Target, ABM domain-containing protein from Actinomycetes bacterium: MILIAGSFPVDGTKREAIIEATSAVRVATLAEDGCFEYRFSFACDDDNTVLIFEEWRDQEALTAHFSTPHLAAFQGQMVQFLVGAPSIDRYEASSKGTLR

Starting antibody Fv, with heavy (HC) and light (LC) chains each numbered sequentially: VH: EVQLQQSGPELVKPGASVKVSCKASGYTSTSNVIYWVKQSHGKSLEWIGYINTDTGFISYNQKFKGKATLTVDKSSSTAFMHLNSLTSEDSAVYYCARDPYTVTTVTSYWGQGTSVTVSS VL: DIVLTQSPASLAVSLGQRATISCKASQSEEGFFPPIMNWYQQKPGQPPKLLIYAASHRQSAIPARFSGSGSGTDFTLNIHPVQEEDAATYYCQQDNGLLSTFGGGTKLEIK

The two are predicted to dock like this:
Amino acid sequence: MILIAGSFPVDGTKREAIIEATSAVRVATLAEDGCFEYRFSFACDDDNTVLIFEEWRDQEALTAHFSTPHLAAFQGQMVQFLVGAPSIDRYEASSKGTLR
Amino acid sequence: EVQLQQSGPELVKPGASVKVSCKASGYTSTSNVIYWVKQSHGKSLEWIGYINTDTGFISYNQKFKGKATLTVDKSSSTAFMHLNSLTSEDSAVYYCARDPYTVTTVTSYWGQGTSVTVSS
Amino acid sequence: DIVLTQSPASLAVSLGQRATISCKASQSEEGFFPPIMNWYQQKPGQPPKLLIYAASHRQSAIPARFSGSGSGTDFTLNIHPVQEEDAATYYCQQDNGLLSTFGGGTKLEIK
């Protein structure tokens, strides 16, 4: 299972536009085969930070995601809000279970 | 309708500097990112970098850091690329471009290109 | 940086036949946006024109004879049937939201 976690430094005054763009790409991405989670959040302590968390079945599913028109459109929209370079990391998880 | 108008051709000597302009006109646009591309005669396209004209964020191709400087004048809706310490290797056509995105589509608009010729 | 290798560097195709252009991407070291693969057409004396974005999606007003395919590191542009106005140089491009690179180009001639 592939996990993606990252942050985007943004102009937080664009909050409504950011929510619109992230909501649209989330709806489209959750319909993709092998997408288990695709969520954006604002950081609790920083209005200018957007976080992303994603769960993918495997690399094949994630690679197919890179060729979707909704990701391409979202990337172009999100770049317009950036005030700095994002930081996004990929993790390979051997298993997932409840914390307890 | 989006149009990008670039400044005219430049013939300059080695060691000089040049400032290429790119003016957006004929619209109110939601896209604030303008990127620049170099094309030497008979060669491939090289991406230089972009500037976000609203936030001021700039991303450069490492190869062009120190060579190119991107700026914008918001009052005239004009983006600029400054090239310094010119050599014959900087002789090229330089394009500005923008790619307005919708939720599901991508559109690409390019300036006409600016020829820069560096000769001794 | 992602290096894009196009092949062939040039090809000559008869009217009505199929032109196939390959683009192979190196692996990305940048952990930013995933790279989006695009295709451009450039005719002499003109700026590049976007044909295909996100590997396979035609830009508005691009004829159906242009098609793109591929994923991961291997991408293909097909032109079928080839017409006179398709004589041009074709470039693949990747864009990861911070950095972009172009392939070396493929010149298509009509024989």
């Amino acid at each position: 299972m592939i996990l993606i976690a990252g942050s985007f430094p943004v102009d937080g005054t664009k909050r409504e536009a950011i929510i619109e763009a992230t909501s649209a790409v989330r709806v489209a991405t959750l319909a993709e085969d092998g997408c288990f989670e695709y969520r954006f959040s604002f950081a609790c302590d920083d209005d200018n930070t957007v976080l992303i968390f994603e769960e993918w079945r495997d690399q094949e599913a994630l690679t197919a995601h890179f060729s979707t028109p909704h990701l391409a459109a979202f990337q172009g929209q999100m770049v317009q809000f950036l005030v700095g370079a994002p930081s996004i990391d990929r993790y390979e998880a051997s298993s997932k279970g409840t914390l307890r | 309708e989006v149009q990008l108008q670039q400044s005219g051709p430049e013939l300059v000597k080695p060691g000089a500097s040049v400032k290429v302009s790119c003016k957006a006109s004929g619209y109110t646009s939601t896209s604030n990112v303008i990127y620049w591309v170099k094309q030497s005669h008979g060669k491939s396209l090289e991406w230089i970098g972009y500037i976000n004209t609203d936030t001021g964020f700039i991303s450069y191709n490492q190869k062009f850091k120190g060579k190119a400087t991107l700026t914008v004048d918001k009052s005239s809706s004009t983006a600029f690329m400054h090239l310094n310490s010119l050599t014959s290797e900087d002789s090229a056509v330089y394009y500005c471009a923008r790619d307005p995105y919708t939720v599901t589509t991508v559109t690409s608009y390019w300036g006409q290109g600016t020829s820069v010729t560096v000769s001794s | 940086d992602i290096v894009l290798t196009q092949s062939p560097a040039s090809l000559a195709v008869s009217l009505g036949q199929r032109a196939t252009i390959s683009c192979k991407a190196s692996q990305s070291e940048e952990g930013f946006f995933p790279p989006i693969m695009n295709w451009y057409q450039q005719k002499p004396g003109q700026p590049p024109k976007l044909l295909i974005y996100a590997a396979s999606h035609r830009q508005s007003a691009i004829p159906a004879r242009f098609s793109g395919s591929g994923s991961g590191t291997d991408f293909t542009l097909n032109i079928h049937p080839v017409q006179e106005e398709d004589a041009a140089t074709y470039y693949c491009q990747q864009d990861n939201g911070l950095l972009s690179t172009f392939g070396g180009g493929t010149k298509l001639e009509i024989k």

All complexes were modeled, and the binding outcomes drawn from them are predictions rather than measurements.

## Step 1

HC Thr30Ile + Asp54Glu was predicted to be harmless, and the starting design remained the template. In CDR-H2, glutamate preserved the salt bridge to target Lys14 and avoided the like-charge approach to target Asp11. HC residue 30 only grazed target Gln80 in either form.

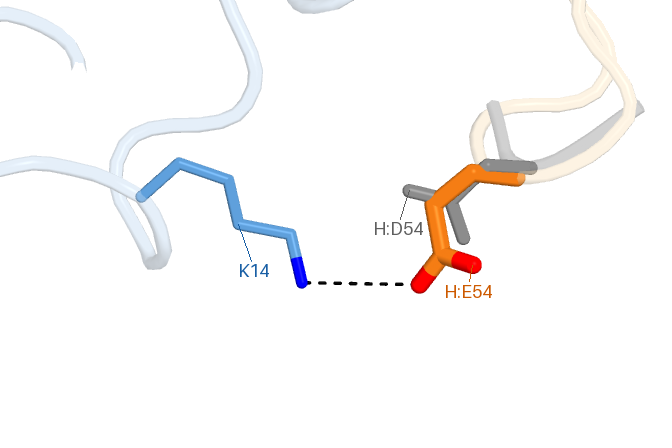
HC Asp54Glu beside target Lys14, with the old side chain gray, the new one orange and target residues blue. In every panel, a dashed line is a polar contact in that particular model; only those that persist from model to model count as bonds in the text.

## Step 2

LC Pro34Ala gave a better predicted binder, which became the template. In CDR-L1, proline had rested against target Phe66 and Leu71. Alanine retained Phe66, which LC Pro35 now also reached. Removing the ring may have let the loop settle more comfortably against this hydrophobic helix face.

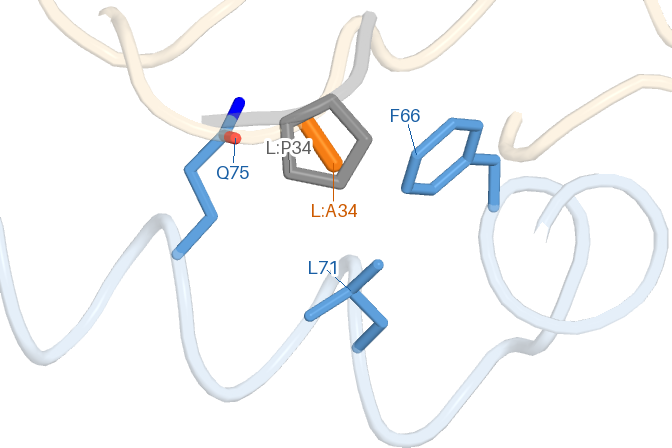
LC Pro34Ala with target Phe66, Leu71 and Gln75.

## Step 3

HC Asn32Val + LC Phe33Trp + LC Asn96Asp was predicted to be helpful and was carried forward. HC residue 32, previously marginal, now lay against target Gln80 and formed a backbone hydrogen bond to it. LC Trp33 kept the contacts with target Phe8, Gln75 and Ile88, though not Phe74 in this model, and its broader ring plausibly suited that largely nonpolar site. LC residue 96 remained peripheral. No substitution could be credited alone.

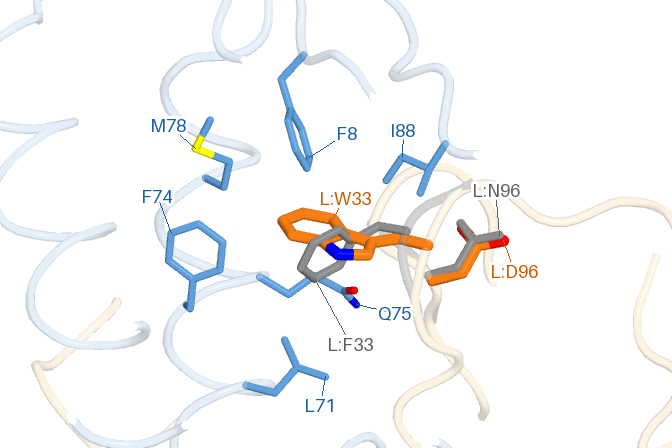
LC Phe33Trp + Asn96Asp with target Phe8, Phe74, Gln75, Met78 and Ile88.

## Step 4

HC Thr55Ile made no appreciable predicted difference and was not retained. Threonine had hydrogen-bonded to the backbone of target Leu82 and touched Leu82 and Val83. Isoleucine, lacking a hydroxyl, met target Asp11 and Phe81 instead, and HC Asn52 lost its bond to target Val79. The new packing, with relief of the HC Asp54 approach to target Asp11, may have offset these losses.

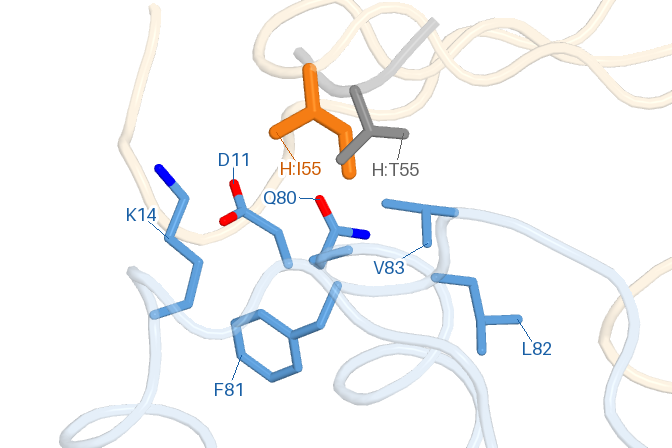
HC Thr55Ile with target Asp11, Phe81, Leu82 and Val83.

## Step 5

A poorer predicted binder resulted from HC Val32Asn + HC Val103Thr + LC Ala34Pro, so the template was kept. HC Asn32 retained the backbone bond to target Gln80 but not the packing, while HC Thr103 reached target Ala24. LC Pro34 touched target Phe66 and Leu71, as alanine did in the template, but LC Pro35 lost Phe66. This agreed with step 2, although the HC changes may have contributed.

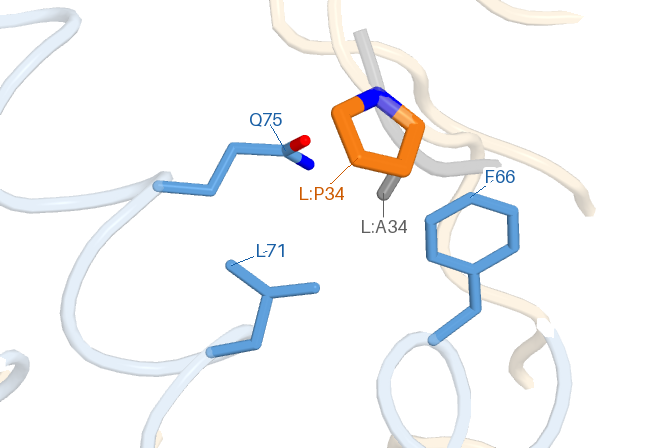
LC Ala34Pro near target Phe66, Leu71 and Gln75.

## Step 6

HC Ile34Met + LC Trp33Phe was predicted to be harmful and was discarded. HC residue 34 made no persistent target contact in either form. LC Phe33 kept the partners of tryptophan and added target Met78, but HC Val32 lost its bond to target Gln80. Either the smaller ring or an indirect effect of methionine on CDR-H1 could have been responsible.

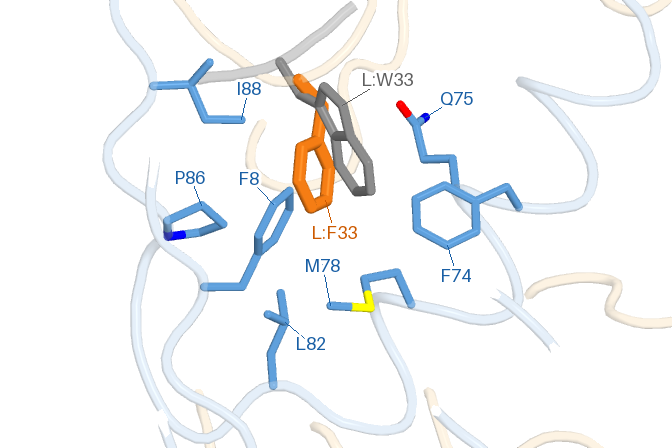
LC Trp33Phe with target Phe8, Gln75, Met78 and Ile88.

## Step 7

LC Glu29Asp left predicted binding essentially unchanged, and the template stood. Neither acidic side chain engaged the target steadily. A backbone hydrogen bond appeared between LC Ala34 and target Gln75, without evident benefit.

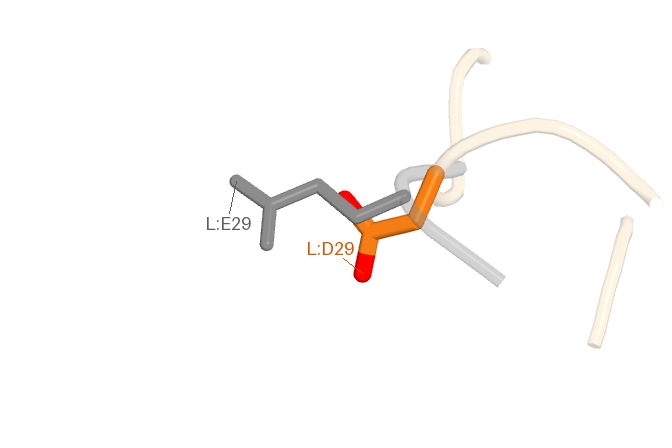
LC Glu29Asp, with no target residue near enough to be drawn.

## Step 8

HC Val103Leu + LC Ala54Leu produced a far poorer predicted binder and was dropped. Both original residues had only skimmed the target. HC Leu103 now pressed against target Gln77 and LC Leu54 against target Ala72, while HC Val32 lost its hold on target Gln80 and HC Val33 on target Val79. Added bulk against the helix may have levered CDR-H1 away.

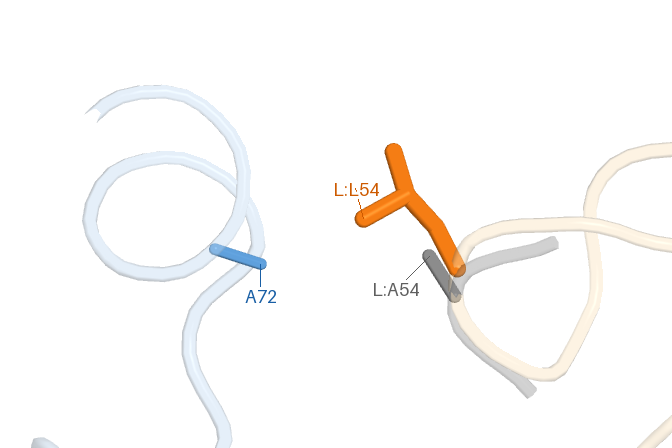
LC Ala54Leu beside target Ala72, with the old binder superimposed on the new pose.

## Step 9

HC Asp54Glu + LC Phe32Glu + LC Ala54Leu was predicted to be very harmful and was rejected. The binder sat differently on the target. LC residue 32, formerly at the rim near target Pro86 and Ile88, hydrogen-bonded to target Tyr38 and His65 but lay near the like charge of target Glu54. LC Leu54 again met target Ala72, and the HC Val32 bond to target Gln80 was again lost. HC Glu54 kept its salt bridge and had been tolerated in step 1, so the LC substitutions were the likelier causes.

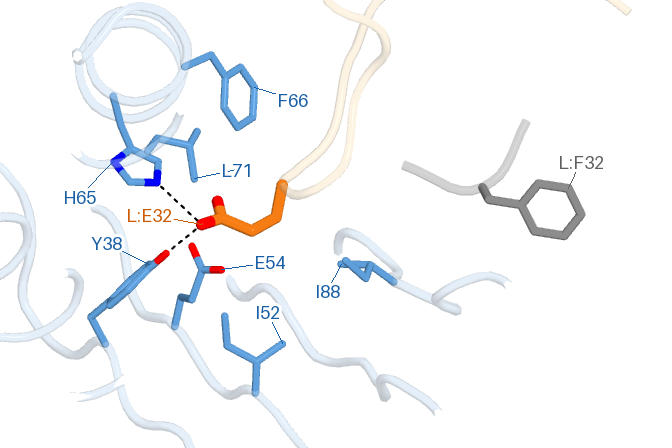
LC Phe32Glu with target Tyr38, Ile52, Glu54, His65 and Ile88, with the old binder superimposed on the new pose.

## Step 10

With HC Ser31Gly + HC Phe57Met + LC Ile36Leu, the design was a poorer predicted binder and was set aside. HC Phe57 had covered target Leu82 through Ala85, whereas methionine missed Ala85. LC Leu36 added target Phe66 and Gln75 to Leu71 and Ala72, and HC residue 31 stayed marginal. A flat ring may suit the target loop better than a flexible chain, but that change was not isolated.

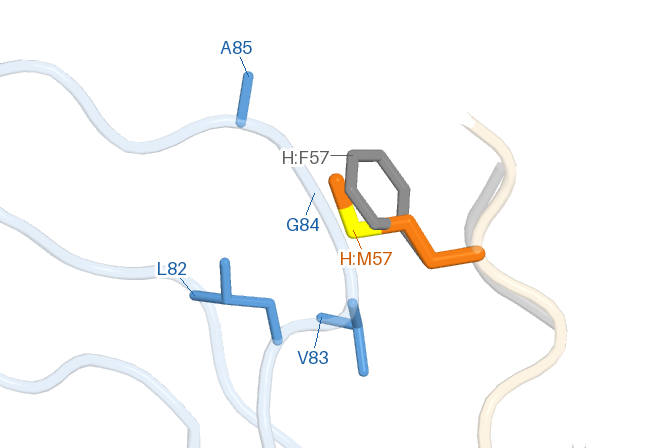
HC Phe57Met along target Leu82, Val83, Gly84 and Ala85.

## Step 11

LC Trp33Phe + Ala34Pro + His57Asn was predicted to be markedly harmful, leaving the template in place. LC Phe33 gave up target Ile88 for Phe74 and Met78, and LC Pro35 again lost target Phe66 once proline preceded it. LC residue 57 touched target Pro69 in both forms. The two CDR-L1 reversions may have compounded each other, though an effect of asparagine could not be excluded.

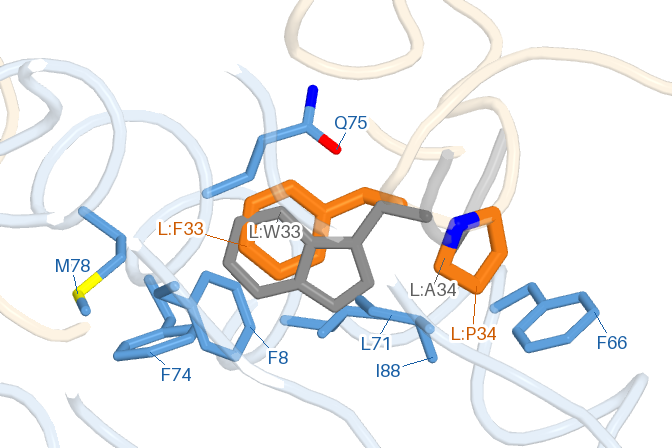
LC Trp33Phe + Ala34Pro with target Phe8, Phe66, Leu71, Phe74, Met78 and Ile88.

## Step 12

HC Val33Ile + Asn52Tyr + Val106Leu yielded a much poorer predicted binder and was not kept. HC Asn52 had hydrogen-bonded to the backbone of target Val79 and Gln80, and tyrosine replaced these bonds with packing against target Met78, Val79 and Leu82. HC residues 32 and 33 both lost Gln80, and HC residue 106 lost target Ala72. Larger side chains probably disrupted the close polar fit at the helix end.

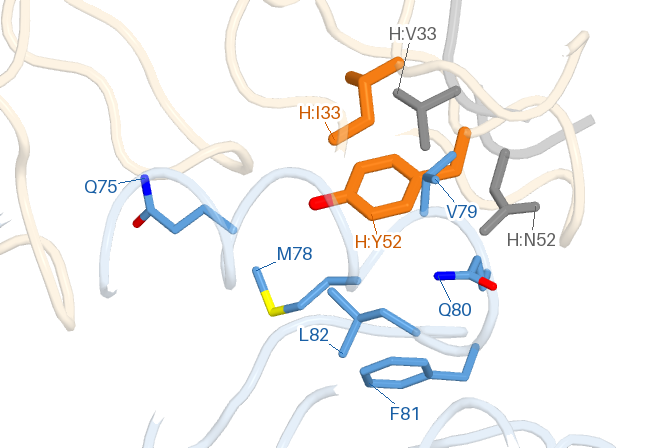
HC Asn52Tyr + Val33Ile with target Met78, Val79, Gln80 and Leu82.

## Step 13

HC Val33Ile + LC Trp33Phe was predicted to be harmful, and the template was retained. HC Ile33 still touched target Val79 and Gln80 but lost the backbone bond to Gln80. LC Phe33 exchanged target Ile88 for Phe74. Every return to this phenylalanine had fared worse, suggesting a preference for tryptophan, although other substitutions always accompanied it.

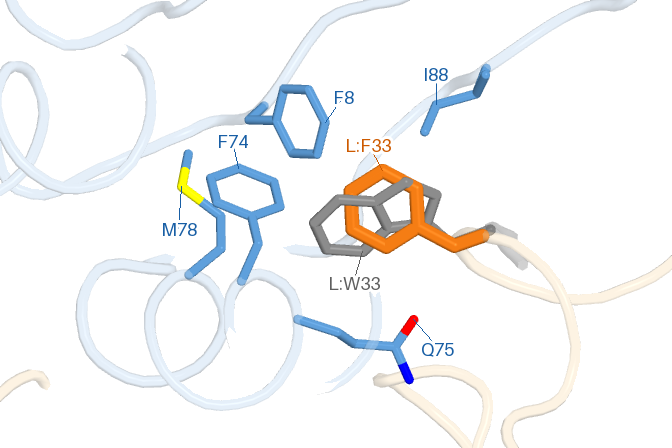
LC Trp33Phe among target Phe8, Phe74, Gln75 and Ile88.

## Step 14

HC Pro100Asp + LC Phe32His gave a better predicted binder and was adopted as the template. HC residue 100 had no steady target contact before or after, and LC His32 only brushed target Ile88, so direct contacts did not explain the gain. Replacing proline may have relaxed CDR-H3, where HC Tyr101 traded target Gln80 for Ala73 and HC Val103 reached target Ala24.

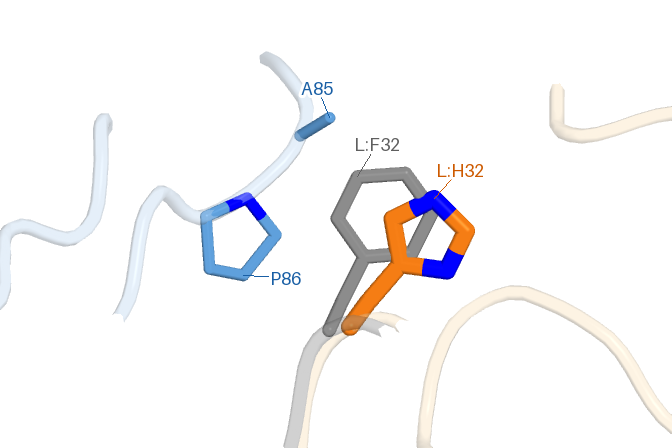
LC Phe32His near target Ala85 and Pro86.

## Step 15

HC Thr104Phe was predicted to be harmless but was not carried forward. The ring kept threonine's contact with target His70 and extended to target Ala28. This CDR-H3 position appeared to accept bulk without rewarding it.

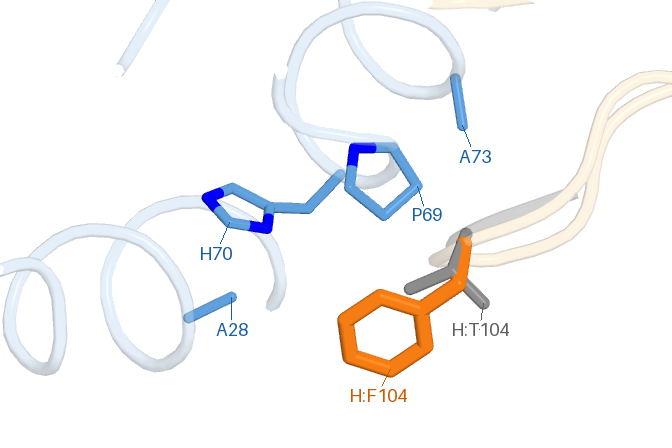
HC Thr104Phe with target Ala28, Pro69, His70 and Ala73.

## Step 16

HC Thr55Ile, repeated on the newer template, was again neutral for predicted binding and was not retained. As in step 4, packing against target Asp11 and Phe81 replaced the hydrogen bond to target Leu82, and the two arrangements seemed roughly equivalent.

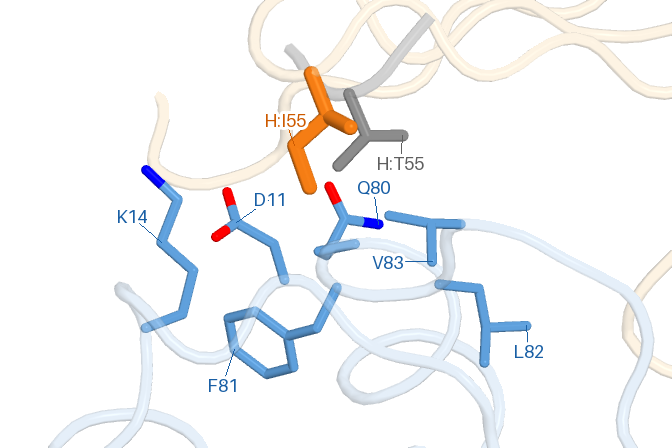
HC Thr55Ile beside target Asp11, Phe81, Leu82 and Val83.

## Final design and target preferences

The best design, from step 14, was a far better predicted binder than the start and had a confidently modeled interface. It carried HC Asn32Val + Pro100Asp and LC Phe32His + Phe33Trp + Pro34Ala + Asn96Asp.

Final sequence: VH: EVQLQQSGPELVKPGASVKVSCKASGYTSTSVVIYWVKQSHGKSLEWIGYINTDTGFISYNQKFKGKATLTVDKSSSTAFMHLNSLTSEDSAVYYCARDDYTVTTVTSYWGQGTSVTVSS VL: DIVLTQSPASLAVSLGQRATISCKASQSEEGHWAPIMNWYQQKPGQPPKLLIYAASHRQSAIPARFSGSGSGTDFTLNIHPVQEEDAATYYCQQDDGLLSTFGGGTKLEIK

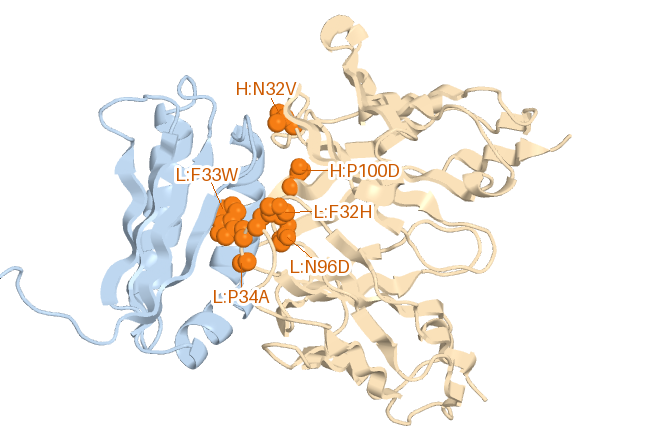
The final complex, with the target pale blue, the binder pale orange and side chains differing from the start as orange spheres.

On the LC, the predictions favored a large aromatic, Trp33, against target Phe8, Phe74, Gln75, Met78 and Ile88, followed by a small Ala34 that allowed Pro35 to join it at target Phe66. Only the alanine's benefit was shown in isolation.

On the HC, they favored compact Val32 and Val33 with polar Asn52, which together hydrogen-bonded around target Val79 and Gln80. HC Phe57 covered the following target loop, HC Tyr101 lay along the helix, and either acid at HC position 54 paired with target Lys14. HC positions 55 and 104 tolerated larger nonpolar residues without gain.

The predictions argued against proline at LC position 34 and, on evidence from combined substitutions, against glutamate at LC position 32 and extra bulk at LC position 54 or HC positions 33 and 52. Added contacts did not compensate when the hydrogen bonds around target Gln80 were lost.